User: Which surface does this nanobody cover on its target, a Staphylococcus bacteriocin transporter or possibly one domain of it?

Target: MKKYVARTIIIATLLLGMGTTTIANAYEWAEGGKWSHGIGSTYVWSYYTHNSYGHDSTAIGKYRSDSGYTTAGKQARASAKKAWWGNQAYYRVY

Starting nanobody: QVQLQESGGGLVQPGGSLRLSCAASGTDFDIPEMGWYRQAPGKERELVASINFDGDANYAESVEGRFTISRDNVKNTLYLQMNSLKPEDTAMYYCRDEPNDSWGQGTQVTVSS

Predicted structure:
Amino acid sequence: MKKYVARTIIIATLLLGMGTTTIANAYEWAEGGKWSHGIGSTYVWSYYTHNSYGHDSTAIGKYRSDSGYTTAGKQARASAKKAWWGNQAYYRVY
Amino acid sequence: QVQLQESGGGLVQPGGSLRLSCAASGTDFDIPEMGWYRQAPGKERELVASINFDGDANYAESVEGRFTISRDNVKNTLYLQMNSLKPEDTAMYYCRDEPNDSWGQGTQVTVSS
């Protein structure tokens, strides 16, 4: 069985809704995939797509949301209602 | 770059209904959260309703039960069905793509007897 030494990137998220400009085109390349994460008016989200490997994503706000295992080429989506602080977004590549 | 175009505003009598639309273009990535905001003259812009990609909606207390937010993820179009309109709902209504901090130009809703 292959060990998934997952590279979990924990984003320590400050409450950024107080006049902070959000990033235009909120996708970034992460571990060879496209990662969209952030905090909006209501939700914290983590969306991740890797075209070569299975993957998943997780968002933690007032509760934890997991995308579940997502096959290569499909977007993993996780979203939860935001907390006033301590929101987190993760992805994992298998 | 994401572009947003609102439509469907107008003049309506109290108790009437309007349906706003917001067409989004310029993106090939699913938008995680979209929202409708409104701004009356002399007031700060306020959130009216928001919706995530899965269709989970959140509403301001002042509109809950009267307004319904929805989205069509195939057409990349956001909707706001506004029923039982009140003069207090008079405002410029804006569509927002939350991840990209993109706003439309707005569509005016005026509720007047």

Model: It covers a face of strands and adjoining loops, with the target's aromatic Y43, W45 and Y47, polar S41 and T42, and positive R77. Binder P32 and P99 rest against W45, binder E33 hydrogen bonds to the backbone from S41 to Y43, and binder D30 forms a salt bridge with R77. Numbering is sequential along each chain, without an antibody scheme. All structures and binding effects here are computed, not measured in a laboratory.

User: Binder N52 lies against target Y43, and binder P99 against target W45. What happens with N52F and P99F?

Model: The pair is predicted to diminish binding, and the mutant has no reliable placement. The phenyl rings may be too bulky, though either could be responsible. The starting design remains the current lead.

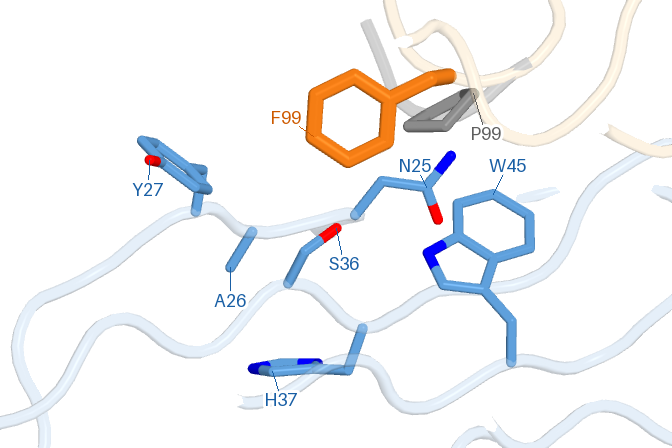
P99F is shown near target Y27, S36 and W45, with the old side chain gray, the new one orange and target residues blue. Dashes in these pictures mark polar contacts in a single prediction; some don't hold up in repeat predictions, and the text doesn't count them.

User: Binder N100, in CDR3, only grazes target A24 and N25. What about N100R?

Model: Computed binding goes up sharply, making this the current lead. R100 forms a backbone hydrogen bond with target N25. That bond does not require arginine, so the benefit may come from how the loop settles.

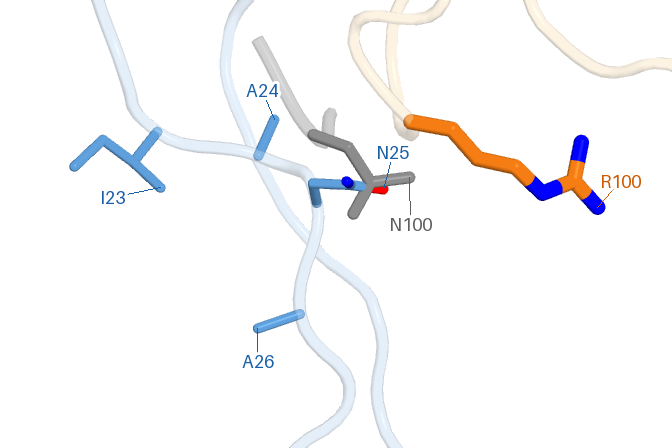
N100R is shown beside target I23, A24, N25 and A26.

User: Suppose R100N reverses that, alongside N58D and E98D. Binder N58 touches target T42, while binder E98 and R100 hydrogen bond to target S41 and N25, respectively.

Model: Computed binding is about level, so the current lead stays. D58 adds a salt bridge to target K81, D98 still bonds to target S41, and N100 meets target A24 but loses the backbone bond. Gains and losses may cancel.

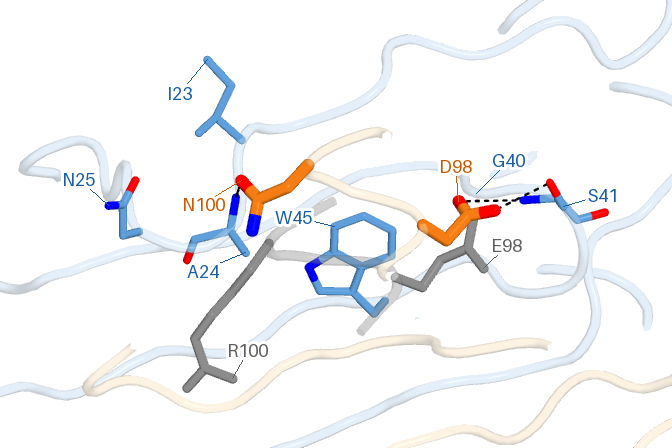
E98D and R100N appear with target A24, N25, G40 and S41.

User: And R100N with E33D? In the current lead, binder E33 in CDR1 touches target Y43 and hydrogen bonds to Y47 and S79, while binder R100 bonds to target N25.

Model: This mutant is favored by the calculation and becomes the current lead. D33 keeps those contacts and adds a backbone hydrogen bond with target Y47. N100 rests on target Y27, and binder N52 bonds to the backbone of target S79. Only E33D now differs from the start, so it accounts for the gain over that design. The shorter acid probably lets CDR1 sit closer to the strands.

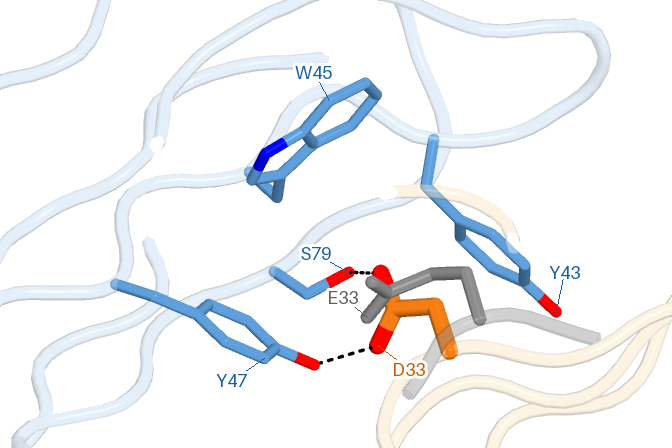
E33D is shown among target Y43, W45, Y47 and S79.

User: What about D33S with D101T? Binder D33 bonds to target Y47 and S79, whereas binder D101 has no consistent partner.

Model: Computed binding drops steeply, and no dependable pose emerges. Losing the carboxylate at 33 is a plausible cause, but this pair cannot establish that.

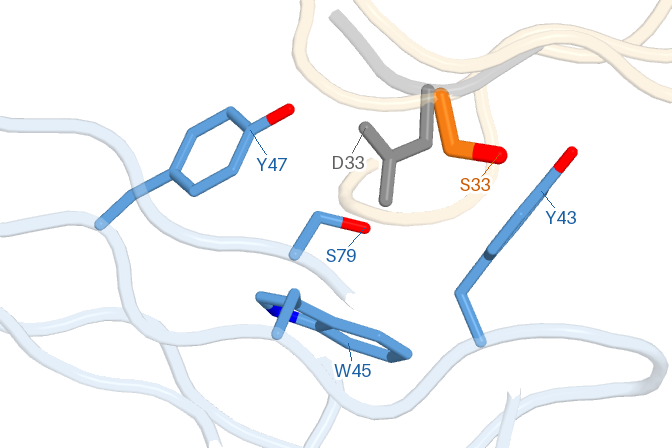
D33S is overlaid on the earlier design's pose, near target Y43, W45, Y47 and S79.

User: Then how does D33S fare alone, at that same site by target Y47 and S79?

Model: It too is strongly disfavored by the calculation, again without a clear pose. This replacement is therefore enough to do the damage. Serine is uncharged and probably too short to bridge both partners.

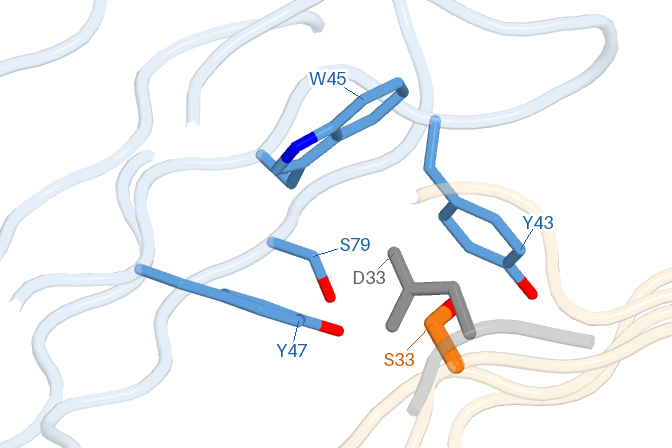
D33S appears beside target Y43, W45, Y47 and S79.

User: Next door, binder P32 sits against target Y47. What does P32Y do?

Model: It is predicted to diminish binding. Tyrosine keeps that contact and hydrogen bonds to target Q75, but binder D30 and I31 lose their backbone bonds with target R77. The larger ring seems to displace CDR1, costing more than it adds.

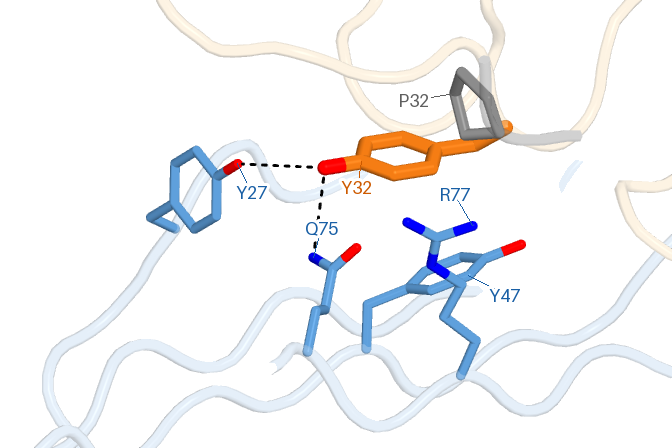
P32Y is shown with target Y27, Y47, Q75 and R77.

User: In CDR2, binder F53 covers target R77, A78 and S79. Binder D56 hydrogen bonds to target Y43 and Y63 and forms a salt bridge with K81. What about F53M plus D56F?

Model: Computed binding goes far down, leaving no trustworthy arrangement. Removing both a flat packing ring and a charge pair could explain it, though their shares are unknown.

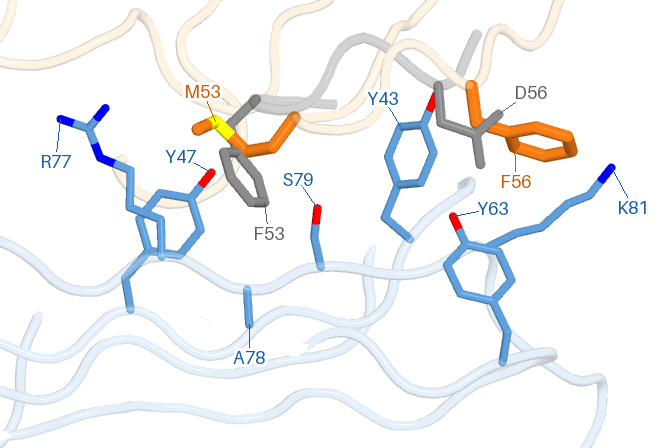
F53M and D56F appear with target Y43, Y63, R77, S79 and K81.

User: Binder P99 now contacts target W45 and Y47. What does P99F do by itself?

Model: It is predicted to diminish binding greatly, and the nanobody cannot be placed with certainty. Proline probably both shapes CDR3 and fits compactly against the aromatic rings in a way phenylalanine cannot.

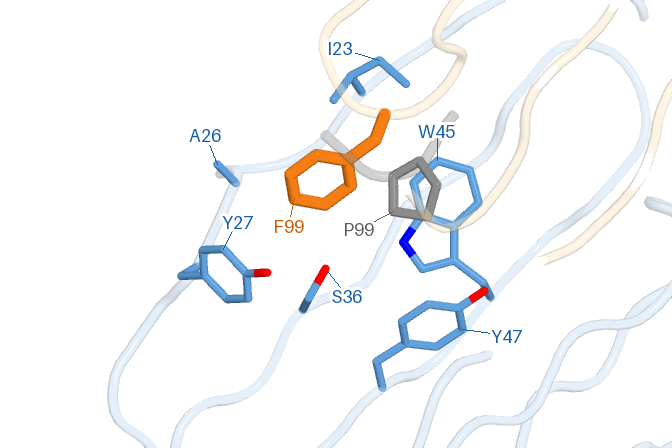
P99F is shown near target Y27, S36, W45 and Y47.

User: Consider F29I, S50W and R96I. Binder F29 touches target Q75, binder S50 bonds to target T42 and Y43, and binder R96 brushes target S41.

Model: The calculation heavily disfavors this mutant and yields no settled pose. Tryptophan may overcrowd the space serine occupies, but the other replacements could contribute.

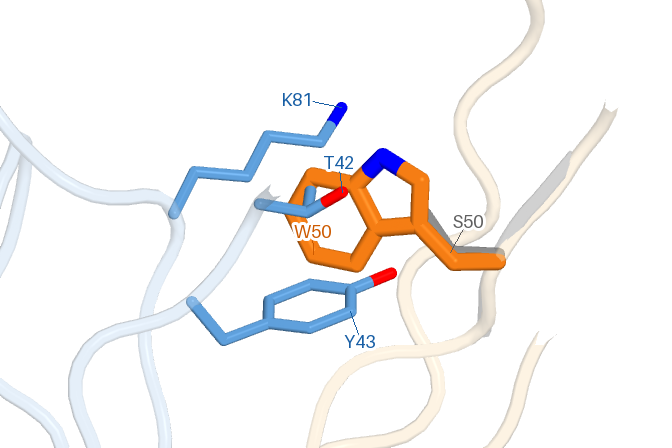
S50W is overlaid on the earlier design's pose, beside target T42, Y43 and K81.

User: What if binder S50, with its bonds to target T42 and Y43, changes alone, as S50T?

Model: Predicted binding is essentially unchanged, and the current lead keeps serine. Threonine preserves both bonds and also leans on target T42, suggesting room for an extra methyl group when the hydroxyl remains.

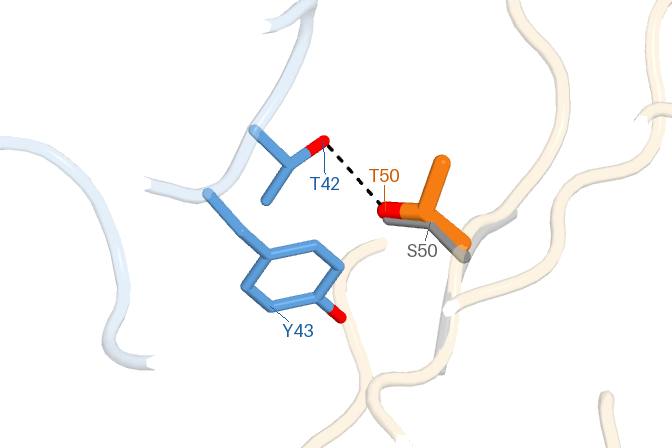
S50T appears next to target T42 and Y43.

User: How about F29S, I51M and E98I? Binder F29 meets target Q75, binder I51 has a backbone bond with target Y43, and binder E98 just reaches target W45.

Model: Computed binding falls a long way, with no reliable pose to inspect. All three binding loops change at once, and the old contacts do not single out a cause.

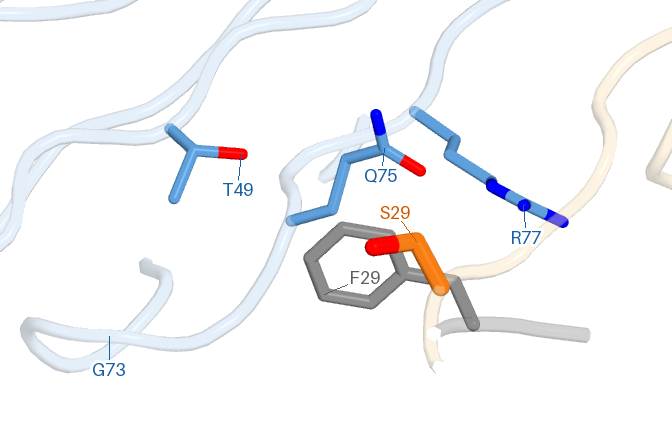
F29S is overlaid on the earlier design's pose, near target T49, G73, Q75 and R77.

User: And S50R with P99I, where binder S50 bonds to target T42 and Y43 and binder P99 rests on target W45 and Y47?

Model: Together they are predicted to diminish binding severely, and the placement is unresolved. Arginine may be too long for its site, and losing proline may reshape CDR3. Neither effect is isolated here.

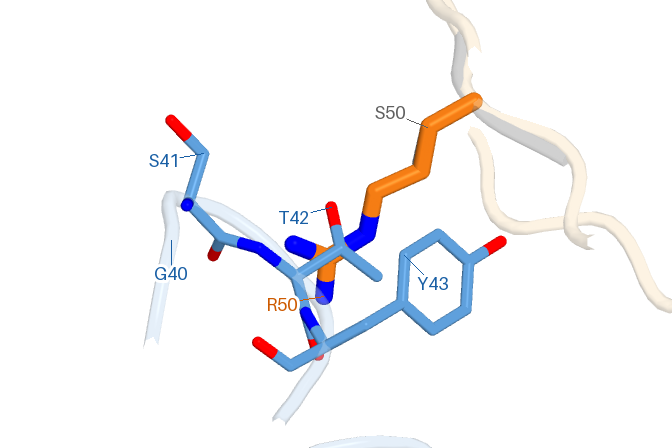
S50R is overlaid on the earlier design's pose, by target G40, S41, T42 and Y43.

User: What about F29L and D56E? Binder F29 touches target Q75, and binder D56 engages target Y43, Y63 and K81.

Model: Computed binding goes down sharply. E56 keeps those partners, but L29 has no lasting contact. Binder D30 and I31 lose their backbone bonds with target R77, although D30 gains a salt bridge to it. A shifted CDR1 may be the cost, and either replacement could cause it.

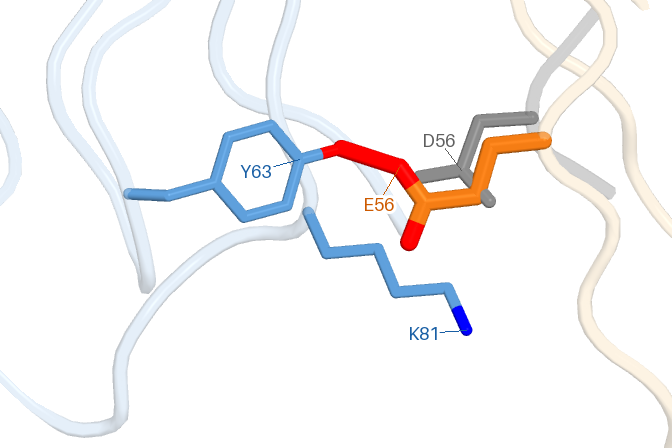
D56E is shown with target Y63 and K81.

User: Take D30A, D33L and A57W. Binder D30 and A57 make backbone bonds with target R77 and K81, respectively, and binder D33 bonds to target Y47 and S79.

Model: This mutant is strongly disfavored by the calculation. A30 and W57 retain their backbone bonds, while L33 lies against target Y43 and W45 without aspartate's hydrogen bonds. That loss is a likely contributor, in line with D33S.

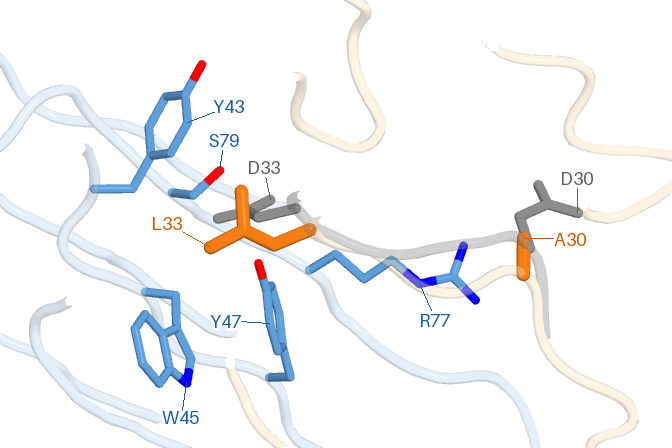
D33L and D30A appear with target Y43, W45, Y47, R77 and S79.

User: What of A57V, N58D and D101L? Binder A57 has its backbone bond with target K81, binder N58 touches target T42, and binder D101 lacks a regular partner.

Model: The combination is predicted to boost binding and becomes the current lead. V57 keeps the backbone bond, D58 contacts target T42 and K81, and L101 settles on target A24 and A26, although binder S50 and I51 lose backbone bonds with target Y43. Leucine plausibly suits the nonpolar alanines, and an acid the nearby lysine, but the credit cannot be divided.

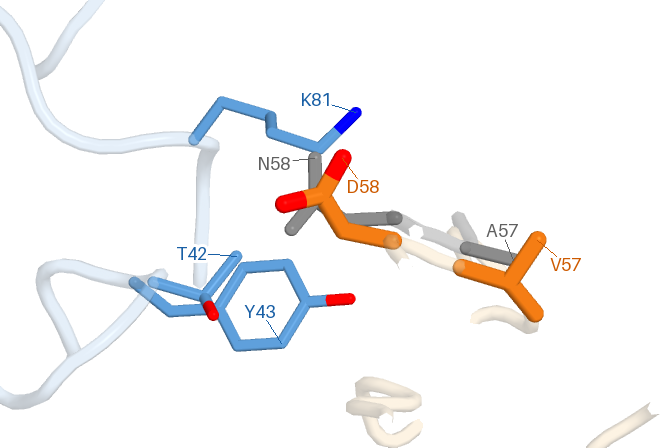
N58D and A57V are shown near target T42, Y43 and K81.

User: From there, what do D33E and L101N do? Binder D33 bonds to target Y47 and S79, and binder L101 covers target A24 and A26.

Model: Computed binding goes down steeply. E33 keeps the side-chain hydrogen bonds but loses the backbone bond with target Y47, and N101 finds no stable contact. The CDR1 backbone bonds with target R77 also disappear. Both the longer acid and the lost nonpolar contact may matter.

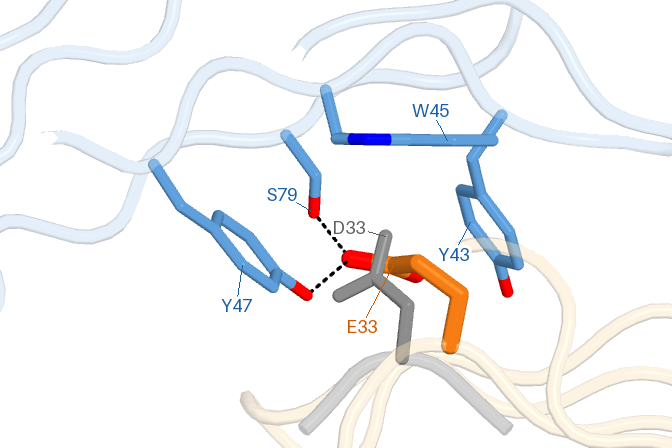
D33E appears among target Y43, W45, Y47 and S79.

User: Which design comes out best overall?

Model: The one carrying E33D, A57V, N58D and D101L. Its predicted binding is far better than the starting design's, and its interface is modelled with confidence.

Its sequence is: QVQLQESGGGLVQPGGSLRLSCAASGTDFDIPDMGWYRQAPGKERELVASINFDGDVDYAESVEGRFTISRDNVKNTLYLQMNSLKPEDTAMYYCRDEPNLSWGQGTQVTVSS

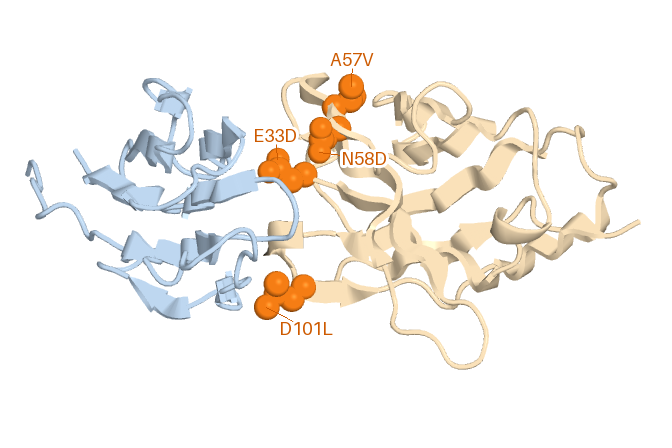
The whole final complex shows the target in pale blue and the binder in pale orange, with side chains that differ from the start as orange spheres.

User: So what does this target want from a binder?

Model: The predictions most clearly favor a short acid at binder position 33, bonding to target Y47 and S79, and compact prolines at binder 32 and 99 against the target's aromatic rings. Binder 50 accepts serine or threonine beside target T42.

With less certainty, because these positions change only in combinations, they favor binder F53 over target R77 to S79, aspartates at binder 56 and 58 near target K81, and a nonpolar side chain at binder 101 against target A24 and A26.

They disfavor large aromatics in place of either proline, removal of the acid at 33, and combinations that put bulk at 50. Added contacts are not enough: every mutant that gives up the CDR1 backbone bonds with target R77 is predicted to bind less well, whatever it gains elsewhere.